Q: The target is a DUF952 domain-containing protein from Cyanophyceae, possibly just one domain of it: MLFHIVESTNWAAAKERGMYEPDSLAAEGFIHLSKEQQVSGTVERFYKGRSDLVILEIDPKLLQASLCYDQVPGHGVFPHLYGPLNLEAVVRVWTIDSFFDSLNQHK

The starting binder is this nanobody: QVQLVESGGGLVQAGGSLRLSCTASGRTSGILVMAWFRQAPGKERDRVSAIYVAVGSPWYHDSVKGRFTISRDNAKNTVYLQMNSLKPEDTAVYYCAAIVKSESSYTQPEDYWGQGTQVTVSS

In silico complex, binder last:
Amino acid sequence: MLFHIVESTNWAAAKERGMYEPDSLAAEGFIHLSKEQQVSGTVERFYKGRSDLVILEIDPKLLQASLCYDQVPGHGVFPHLYGPLNLEAVVRVWTIDSFFDSLNQHK
Amino acid sequence: QVQLVESGGGLVQAGGSLRLSCTASGRTSGILVMAWFRQAPGKERDRVSAIYVAVGSPWYHDSVKGRFTISRDNAKNTVYLQMNSLKPEDTAVYYCAAIVKSESSYTQPEDYWGQGTQVTVSS
Repeated sequence: MLFHIVESTNWAAAKERGMYEPDSLAAEGFIHLSKEQQVSGTVERFYKGRSDLVILEIDPKLLQASLCYDQVPGHGVFPHLYGPLNLEAVVRVWTIDSFFDSLNQHK
Repeated sequence: QVQLVESGGGLVQAGGSLRLSCTASGRTSGILVMAWFRQAPGKERDRVSAIYVAVGSPWYHDSVKGRFTISRDNAKNTVYLQMNSLKPEDTAVYYCAAIVKSESSYTQPEDYWGQGTQVTVSS
């Protein structure tokens, strides 16, 4: 499974539109995704202290846009989605706390 | 290994139209995104429009929505930008760009740029 951290208001707006197309897709040409083990690092680097976030759990087999695993200099290999995220690929939505509680149970 | 060649620029009066073309050659099977950027003298290069190749969906900067249309002819590896209702502030060098999947797994995709085509909109 792949993961994406997003503001809860932006996720609500995407559900109303029927597609998730964040500003970063326009700015960078892709949506930044995370492997499970990368989620904690991403939260620490970019989202520390935030309480208005959800984590999208994404089945990569259901993605419509091109998924590539790209080297990010200094940070390793990350999944990048080159197009909008189709909502059928989102199989679960976590709060930050519920996600990390799930990891602590066994990994 | 991807070459991008723009054409279709020129001088046009405000309210006029132009159609830009960008033809890709070389290793085109790895193209993930094709885009148009523009740069006016002394300004940053700004993204104008893009097309996400796998899904075919377009993106437009707010300043051009409703006036510009991006399209792609997959058979000719060509992207078009139809520019209608042109304004003097649309005056810039327009660049075609492509994001191309690297030949090597787990390497950063490569950005390729055309040499640009001048669009001048007179009042």

Where do they meet?

A: The structures and rankings here are all computed predictions, not measurements. Residues are numbered sequentially, not by an antibody scheme.

The nanobody's CDR2 lies against the target's helical Leu25 and Ala26 and its loop residues Gln64, Ala65, Gly83 and Pro84, while framework Arg47 hydrogen-bonds to that helix. CDR1 rests on target Cys68 and Tyr82, and CDR3 follows the target strand from Cys68 to Gln71, reaching on to Pro73 and Val77.

Q: What does the binder mutation Y52H do?

A: It ranks worse than the start, which remains our baseline, the best design so far. Tyr52 in CDR2 sits against target Leu25, Gly83 and Pro84. With histidine there is no reliable pose, so it is only an inference that the smaller, more polar ring covers this patch poorly.

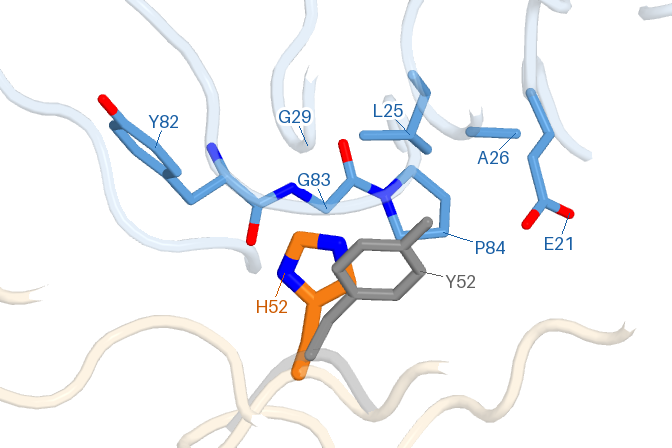
Y52H is laid onto the earlier pose near target Leu25, Gly83 and Pro84, with the old side chain gray, the new one orange and target residues blue. The close-ups each come from a single predicted structure, whose polar contacts are dashed; the text goes by what most predictions agree on, which may be fewer bonds.

Q: And Q108N, in CDR3?

A: That ranks far better and becomes the baseline. Binder Gln108 leans on target Pro73, whereas asparagine, a methylene shorter, settles against target Asp70 and Gln71 and hydrogen-bonds to the Gln71 backbone. Elsewhere, binder Arg47 gains a hydrogen bond to the backbone of target Ala27, and binder Tyr106 leaves target Tyr69 and Val77. The gain may reflect this wider adjustment as much as the local bond.

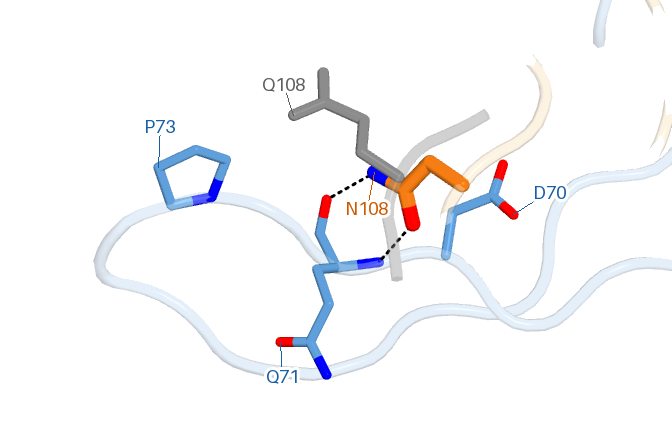
Q108N is shown with target Asp70, Gln71 and Pro73.

Q: How does Y52F+I99F fare?

A: The pair ranks worse. Lacking the hydroxyl, binder Phe52 keeps target Leu25 and Gly83 but trades Pro84 for Tyr82. In CDR3, Ile99 touches target Tyr82, while Phe99 finds no lasting partner. Binder Arg47 also loses its bond to target Ala27, and binder Asn108 its contact with target Asp70. Either mutation could be responsible.

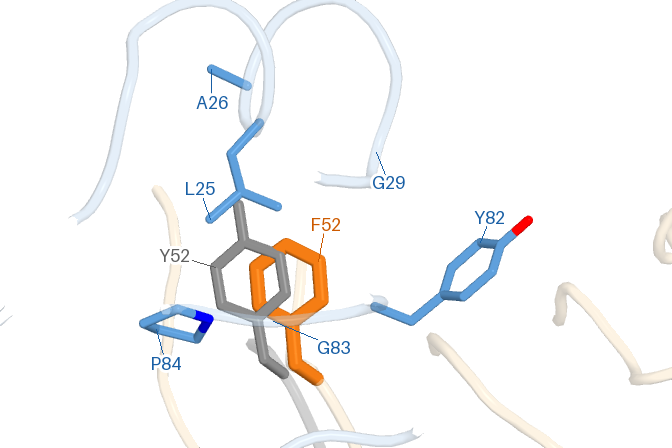
Y52F is shown among target Leu25, Tyr82, Gly83 and Pro84.

Q: What about Y52K?

A: It ranks far worse, and the binder can no longer be placed with confidence. Lysine puts a flexible, charged chain where a ring lay against target Leu25, Gly83 and Pro84. That largely nonpolar surface probably offers little to compensate for burying a charge.

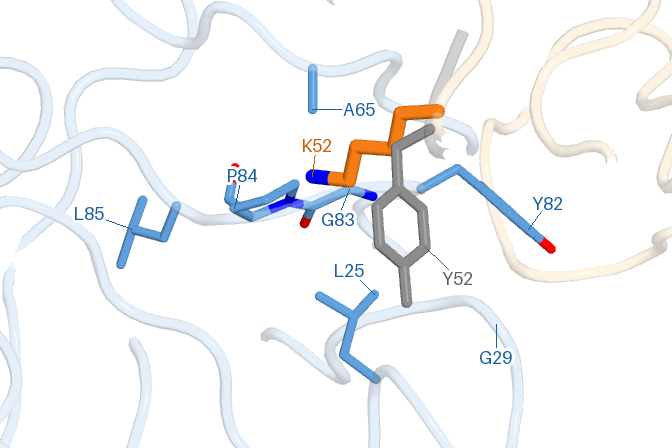
Y52K is overlaid on the earlier pose beside target Leu25, Gly83 and Pro84.

Q: What comes of S57F+N108E?

A: This round ranks worse. In CDR2, Ser57 only grazes target Pro84, while phenylalanine reaches target Met19, Glu21 and Pro84. Binder Glu108 touches target Gln71 and Pro73 but lacks asparagine's backbone bond, and its charge may sit badly near target Asp70.

Binder Tyr52 shifts from target Pro84 to Gly29 and Tyr82 and bonds to the Leu25 backbone, while binder Val33 and Arg47 lose target Tyr82 and Ala27, respectively. New contacts do not guarantee a gain, and the mutations' effects cannot be separated.

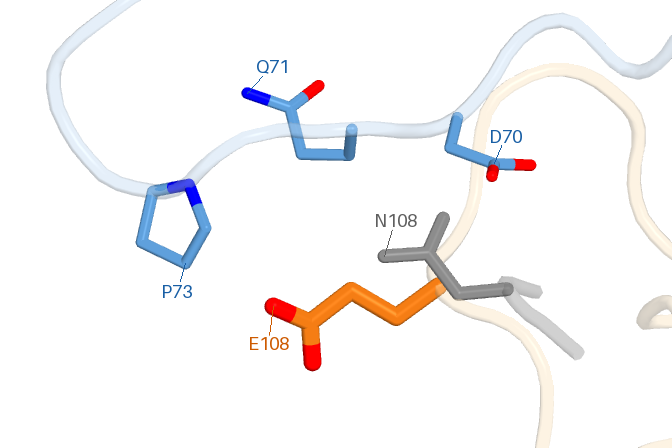
N108E appears with target Asp70, Gln71 and Pro73.

Q: Where does V55H land?

A: It ranks far worse than the baseline. Val55 in CDR2 nestles against target Gln64 and Ala65, and the histidine variant yields no trustworthy pose. This loop may have room for a compact, branched side chain but not for a polar ring.

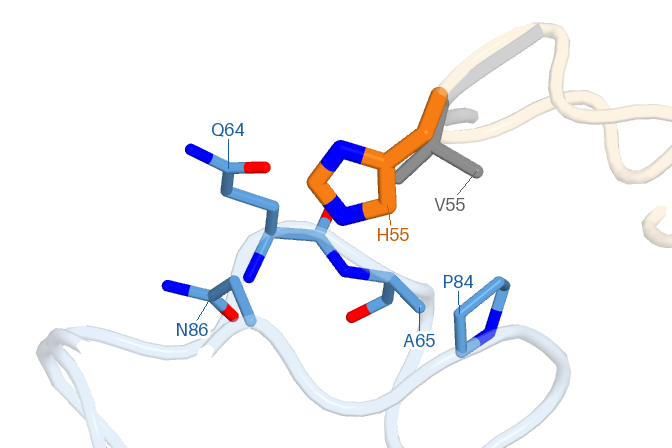
V55H is laid onto the earlier pose near target Gln64, Ala65, Pro84 and Asn86.

Q: And L32F, in CDR1?

A: This also ranks far worse. Binder Leu32 fits against target Cys68 and Tyr82, and with phenylalanine the complex is too uncertain to read. Both side chains are hydrophobic, which suggests a problem of size or shape.

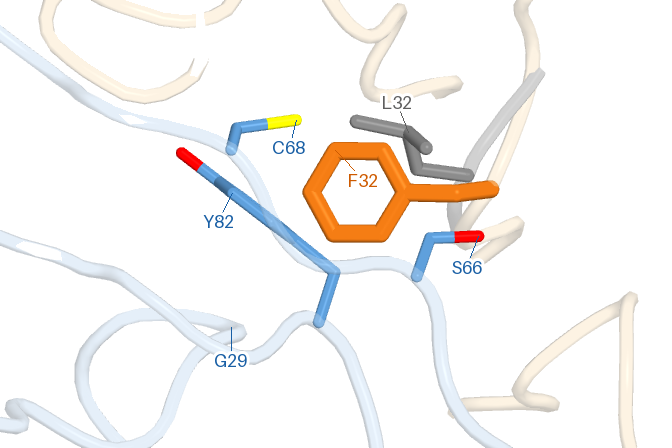
L32F is superimposed on the earlier pose beside target Cys68 and Tyr82.

Q: What happens with Y52W?

A: It ranks better and joins Q108N in the baseline. Binder Trp52 keeps target Leu25 and Gly83, gives up Pro84, and adds Ala26, Gly29 and Tyr82, with a hydrogen bond to the Gly29 backbone. Indole offers a broad face and an NH donor, which plausibly suit the space between helix and loop. The gain comes even though binder Val33 loses target Tyr82 and binder Ala54 loses target Ala65.

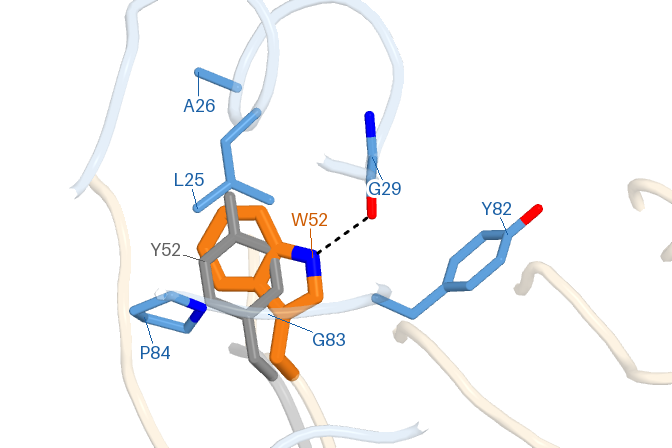
Y52W is shown with target Leu25, Ala26, Gly29, Tyr82, Gly83 and Pro84.

Q: How does W52G compare with that?

A: It ranks far worse, so tryptophan stays. Glycine removes the whole side chain that spans target Leu25 and Tyr82 and bonds to Gly29. No dependable pose emerges, consistent with the ring serving as an anchor.

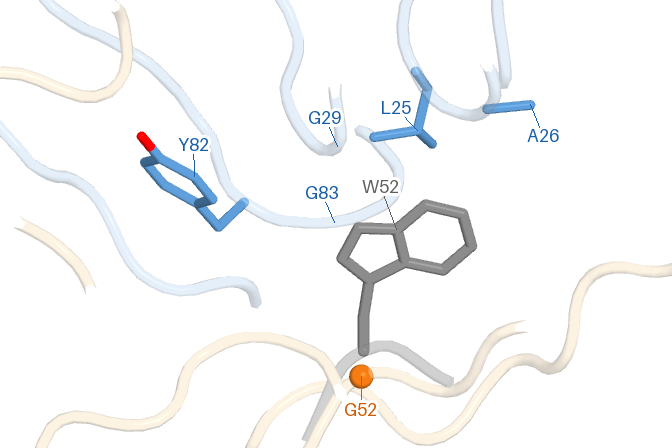
W52G is laid onto the earlier pose among target Leu25, Gly29 and Tyr82.

Q: What does L32Y give?

A: A design that ranks far worse. Leucine's contacts with target Cys68 and Tyr82 give way to an uncertain placement. Tyrosine can hydrogen-bond, but it presumably brings the same difficulty of bulk as phenylalanine.

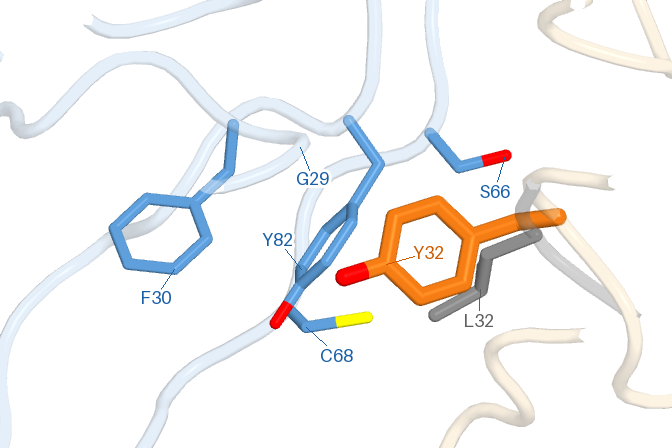
L32Y is overlaid on the earlier pose near target Phe30, Cys68 and Tyr82.

Q: And L32F, now that the binder carries Trp52?

A: Again it ranks far worse, with no convincing pose. Binder Leu32 and Trp52 both touch target Tyr82, yet changing that neighbour does not make phenylalanine acceptable. The preference for leucine holds in both backgrounds.

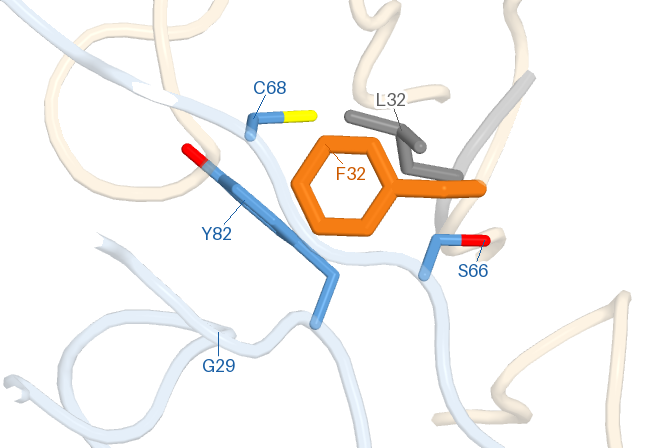
L32F is placed on the earlier pose with target Gly29, Ser66, Cys68 and Tyr82.

Q: What about L32F+S105L?

A: Together they rank far worse. Ser105 in CDR3 has no persistent target contact, and the variant cannot be positioned well enough to assign any to Leu105. Since L32F alone does similar harm, losing leucine's fit against target Cys68 and Tyr82 could explain this, and S105L offers no rescue.

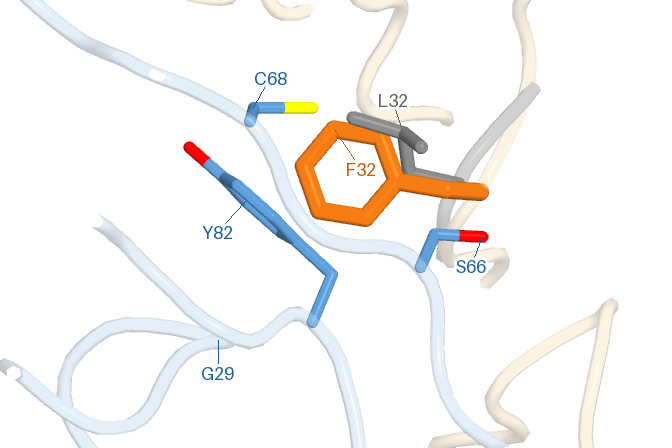
L32F is laid onto the earlier pose next to target Cys68 and Tyr82.

Q: How does W52L+S57M turn out?

A: It ranks far worse, and the binder adopts a different pose. In the baseline, binder Trp52 occupies the target patch around Leu25 and Tyr82, and binder Ser57 rests on target Pro84. Now Leu52 meets target Thr42, Val43, Phe46 and Tyr47, while Met57 meets target Ile5, Val6, Glu7 and Leu53 and bonds through its backbone to Tyr47. Losing the aromatic anchor is a plausible cause, though this round does not isolate it.

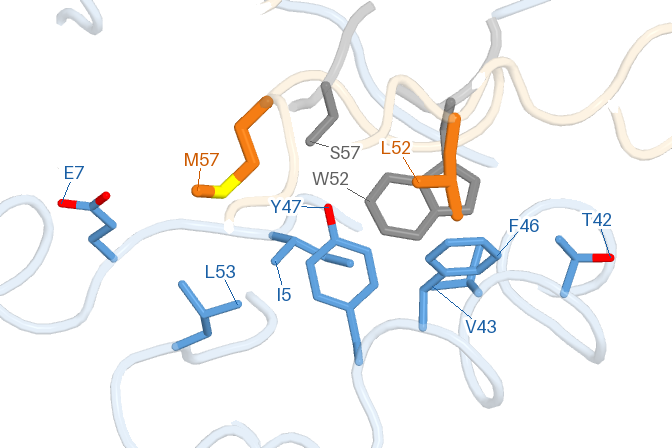
W52L+S57M is shown near target Ile5, Glu7, Phe46 and Tyr47, with the old binder laid onto the new pose.

Q: And A54S+G56N, both in CDR2?

A: The combination ranks better, and both mutations enter the baseline. Binder Ala54 only brushes target Gln64 and Ser66, whereas Ser54 hydrogen-bonds to both the backbone and the side chain of Ser66. Binder position 56 has no stable target contact as glycine or asparagine. The small added hydroxyl is the visible explanation, but Asn56 could contribute by shaping the loop.

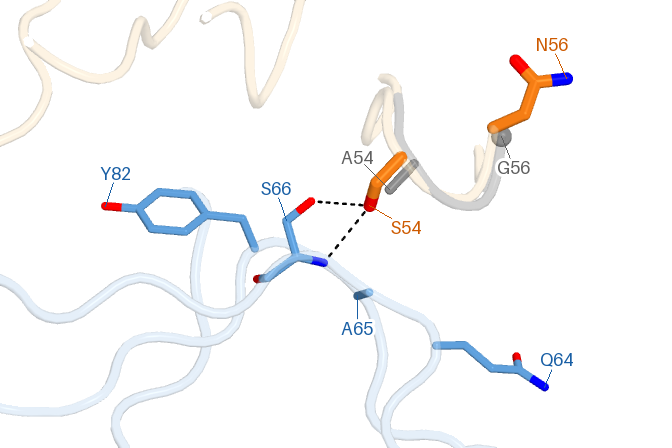
A54S+G56N appears with target Gln64, Ala65, Ser66 and Tyr82.

Q: What is the effect of K101T?

A: The design ranks far worse. Lys101 in CDR3 lies against target Cys68, and threonine leaves the pose unresolved. Lysine's long hydrocarbon stem may supply a reach that a short, branched residue cannot.

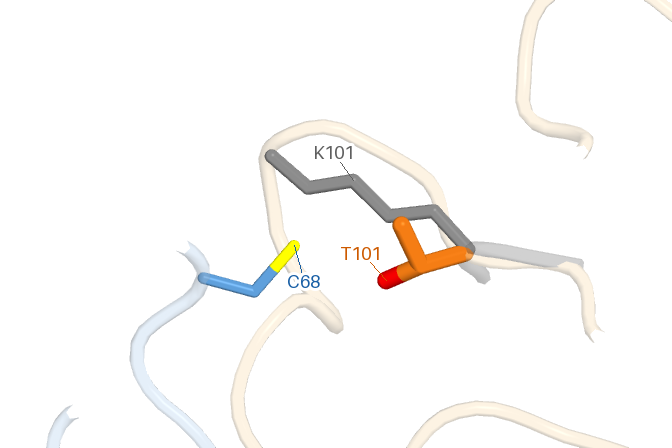
K101T is overlaid on the earlier pose beside target Cys68.

Q: And D111L?

A: It ranks about level with the baseline and is not kept. Neither aspartate nor leucine at this CDR3 position steadily touches the target, which may be why so large a chemical change matters so little.

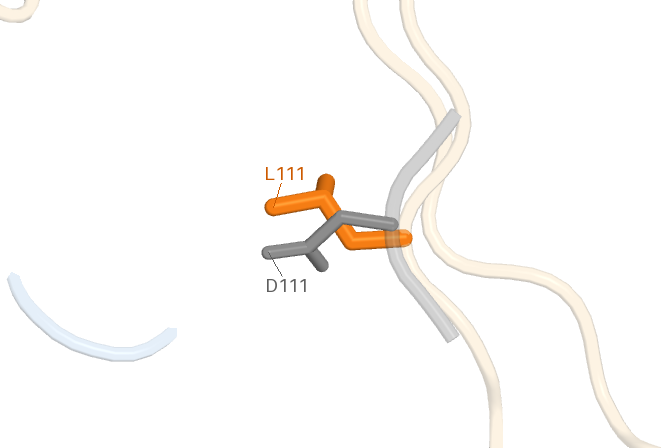
D111L is shown with no target residue close enough to draw.

Q: How does W59M do?

A: It ranks far worse. Trp59 in CDR2 rests on target Ala26, and so does methionine, although binder Trp52 loses its own contact with Ala26. That modest change does not fully explain the drop. Perhaps the rigid indole supports the neighbouring packing in a way a flexible chain cannot.

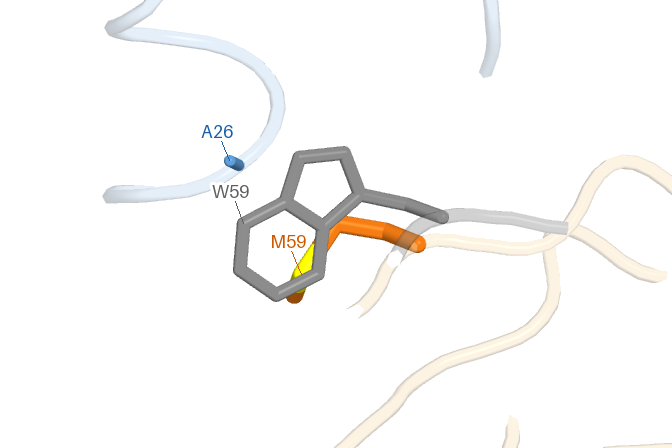
W59M is shown beside target Ala26.

Q: What about N108Q+D111Q?

A: The ranking is essentially unchanged, and the baseline stands. Binder Gln108 touches target Gln71 and Pro73, giving up Asp70 and the Gln71 backbone bond, while binder position 111 still has no steady partner. Given the earlier gain from Q108N, the contacts do not explain this tie. The CDR2 mutations may have made that bond less important, or D111Q may compensate.

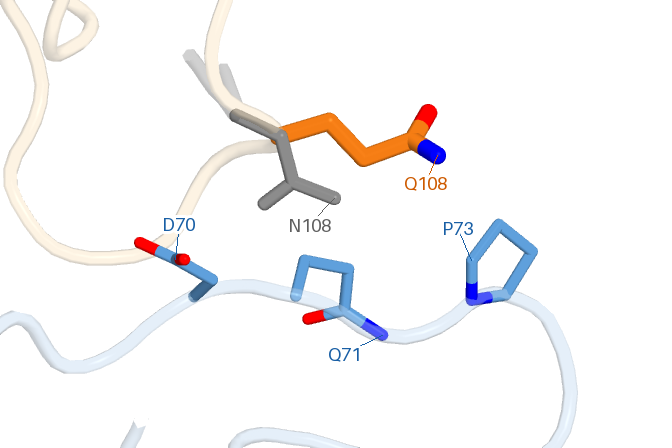
N108Q appears with target Asp70, Gln71 and Pro73.

Q: And S54G+N108S?

A: That ranks worse, so neither is kept. Binder Gly54 loses the hydrogen bonds to target Ser66 and only skims it. Binder Ser108 retains the bond to the target Gln71 backbone but not the packing against Asp70 and Gln71. Either loss could matter, as could glycine's flexibility.

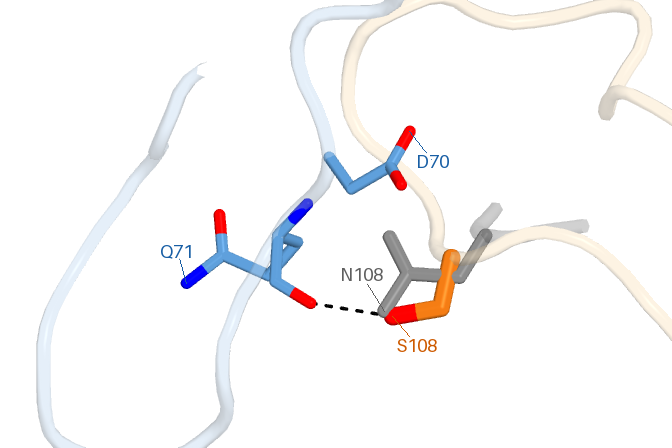
N108S is shown with target Asp70 and Gln71.

Q: Which design is best overall?

A: The one carrying Y52W+A54S+G56N+Q108N, which ranks far better than the start and has a confidently predicted interface: QVQLVESGGGLVQAGGSLRLSCTASGRTSGILVMAWFRQAPGKERDRVSAIWVSVNSPWYHDSVKGRFTISRDNAKNTVYLQMNSLKPEDTAVYYCAAIVKSESSYTNPEDYWGQGTQVTVSS

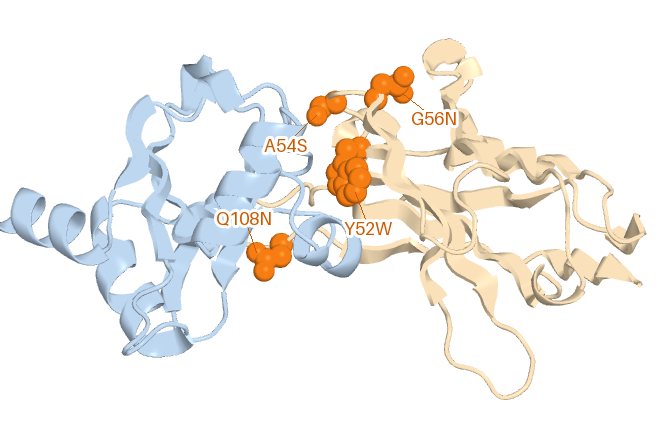
The whole final complex is shown with the target pale blue, the binder pale orange and the side chains that differ from the start as orange spheres.

Q: What does this target want from a binder?

A: The predictions favor large aromatics in CDR2: Trp52 between the target's Leu25 helix and Tyr82 loop, bonding to the Gly29 backbone, and Trp59 over target Ala26. Nearby they favor aliphatic side chains, with binder Leu32 on target Cys68 and Tyr82, binder Val55 on target Gln64 and Ala65, and the long binder Lys101 reaching target Cys68.

They also favor polar groups that meet the target's backbone. Binder Ser54, introduced along with Asn56, bonds to target Ser66, and binder Arg47, never varied, bonds to target Ala26 and Ala27. Binder Asn108 bonds to target Gln71, though its advantage appears to depend on the rest of the sequence.

On the binder, the predictions argue against rings at 32, histidine at 55, methionine at 59, threonine at 101, and small or positively charged residues at 52. Position 111, with no steady target contact, appears tolerant of change.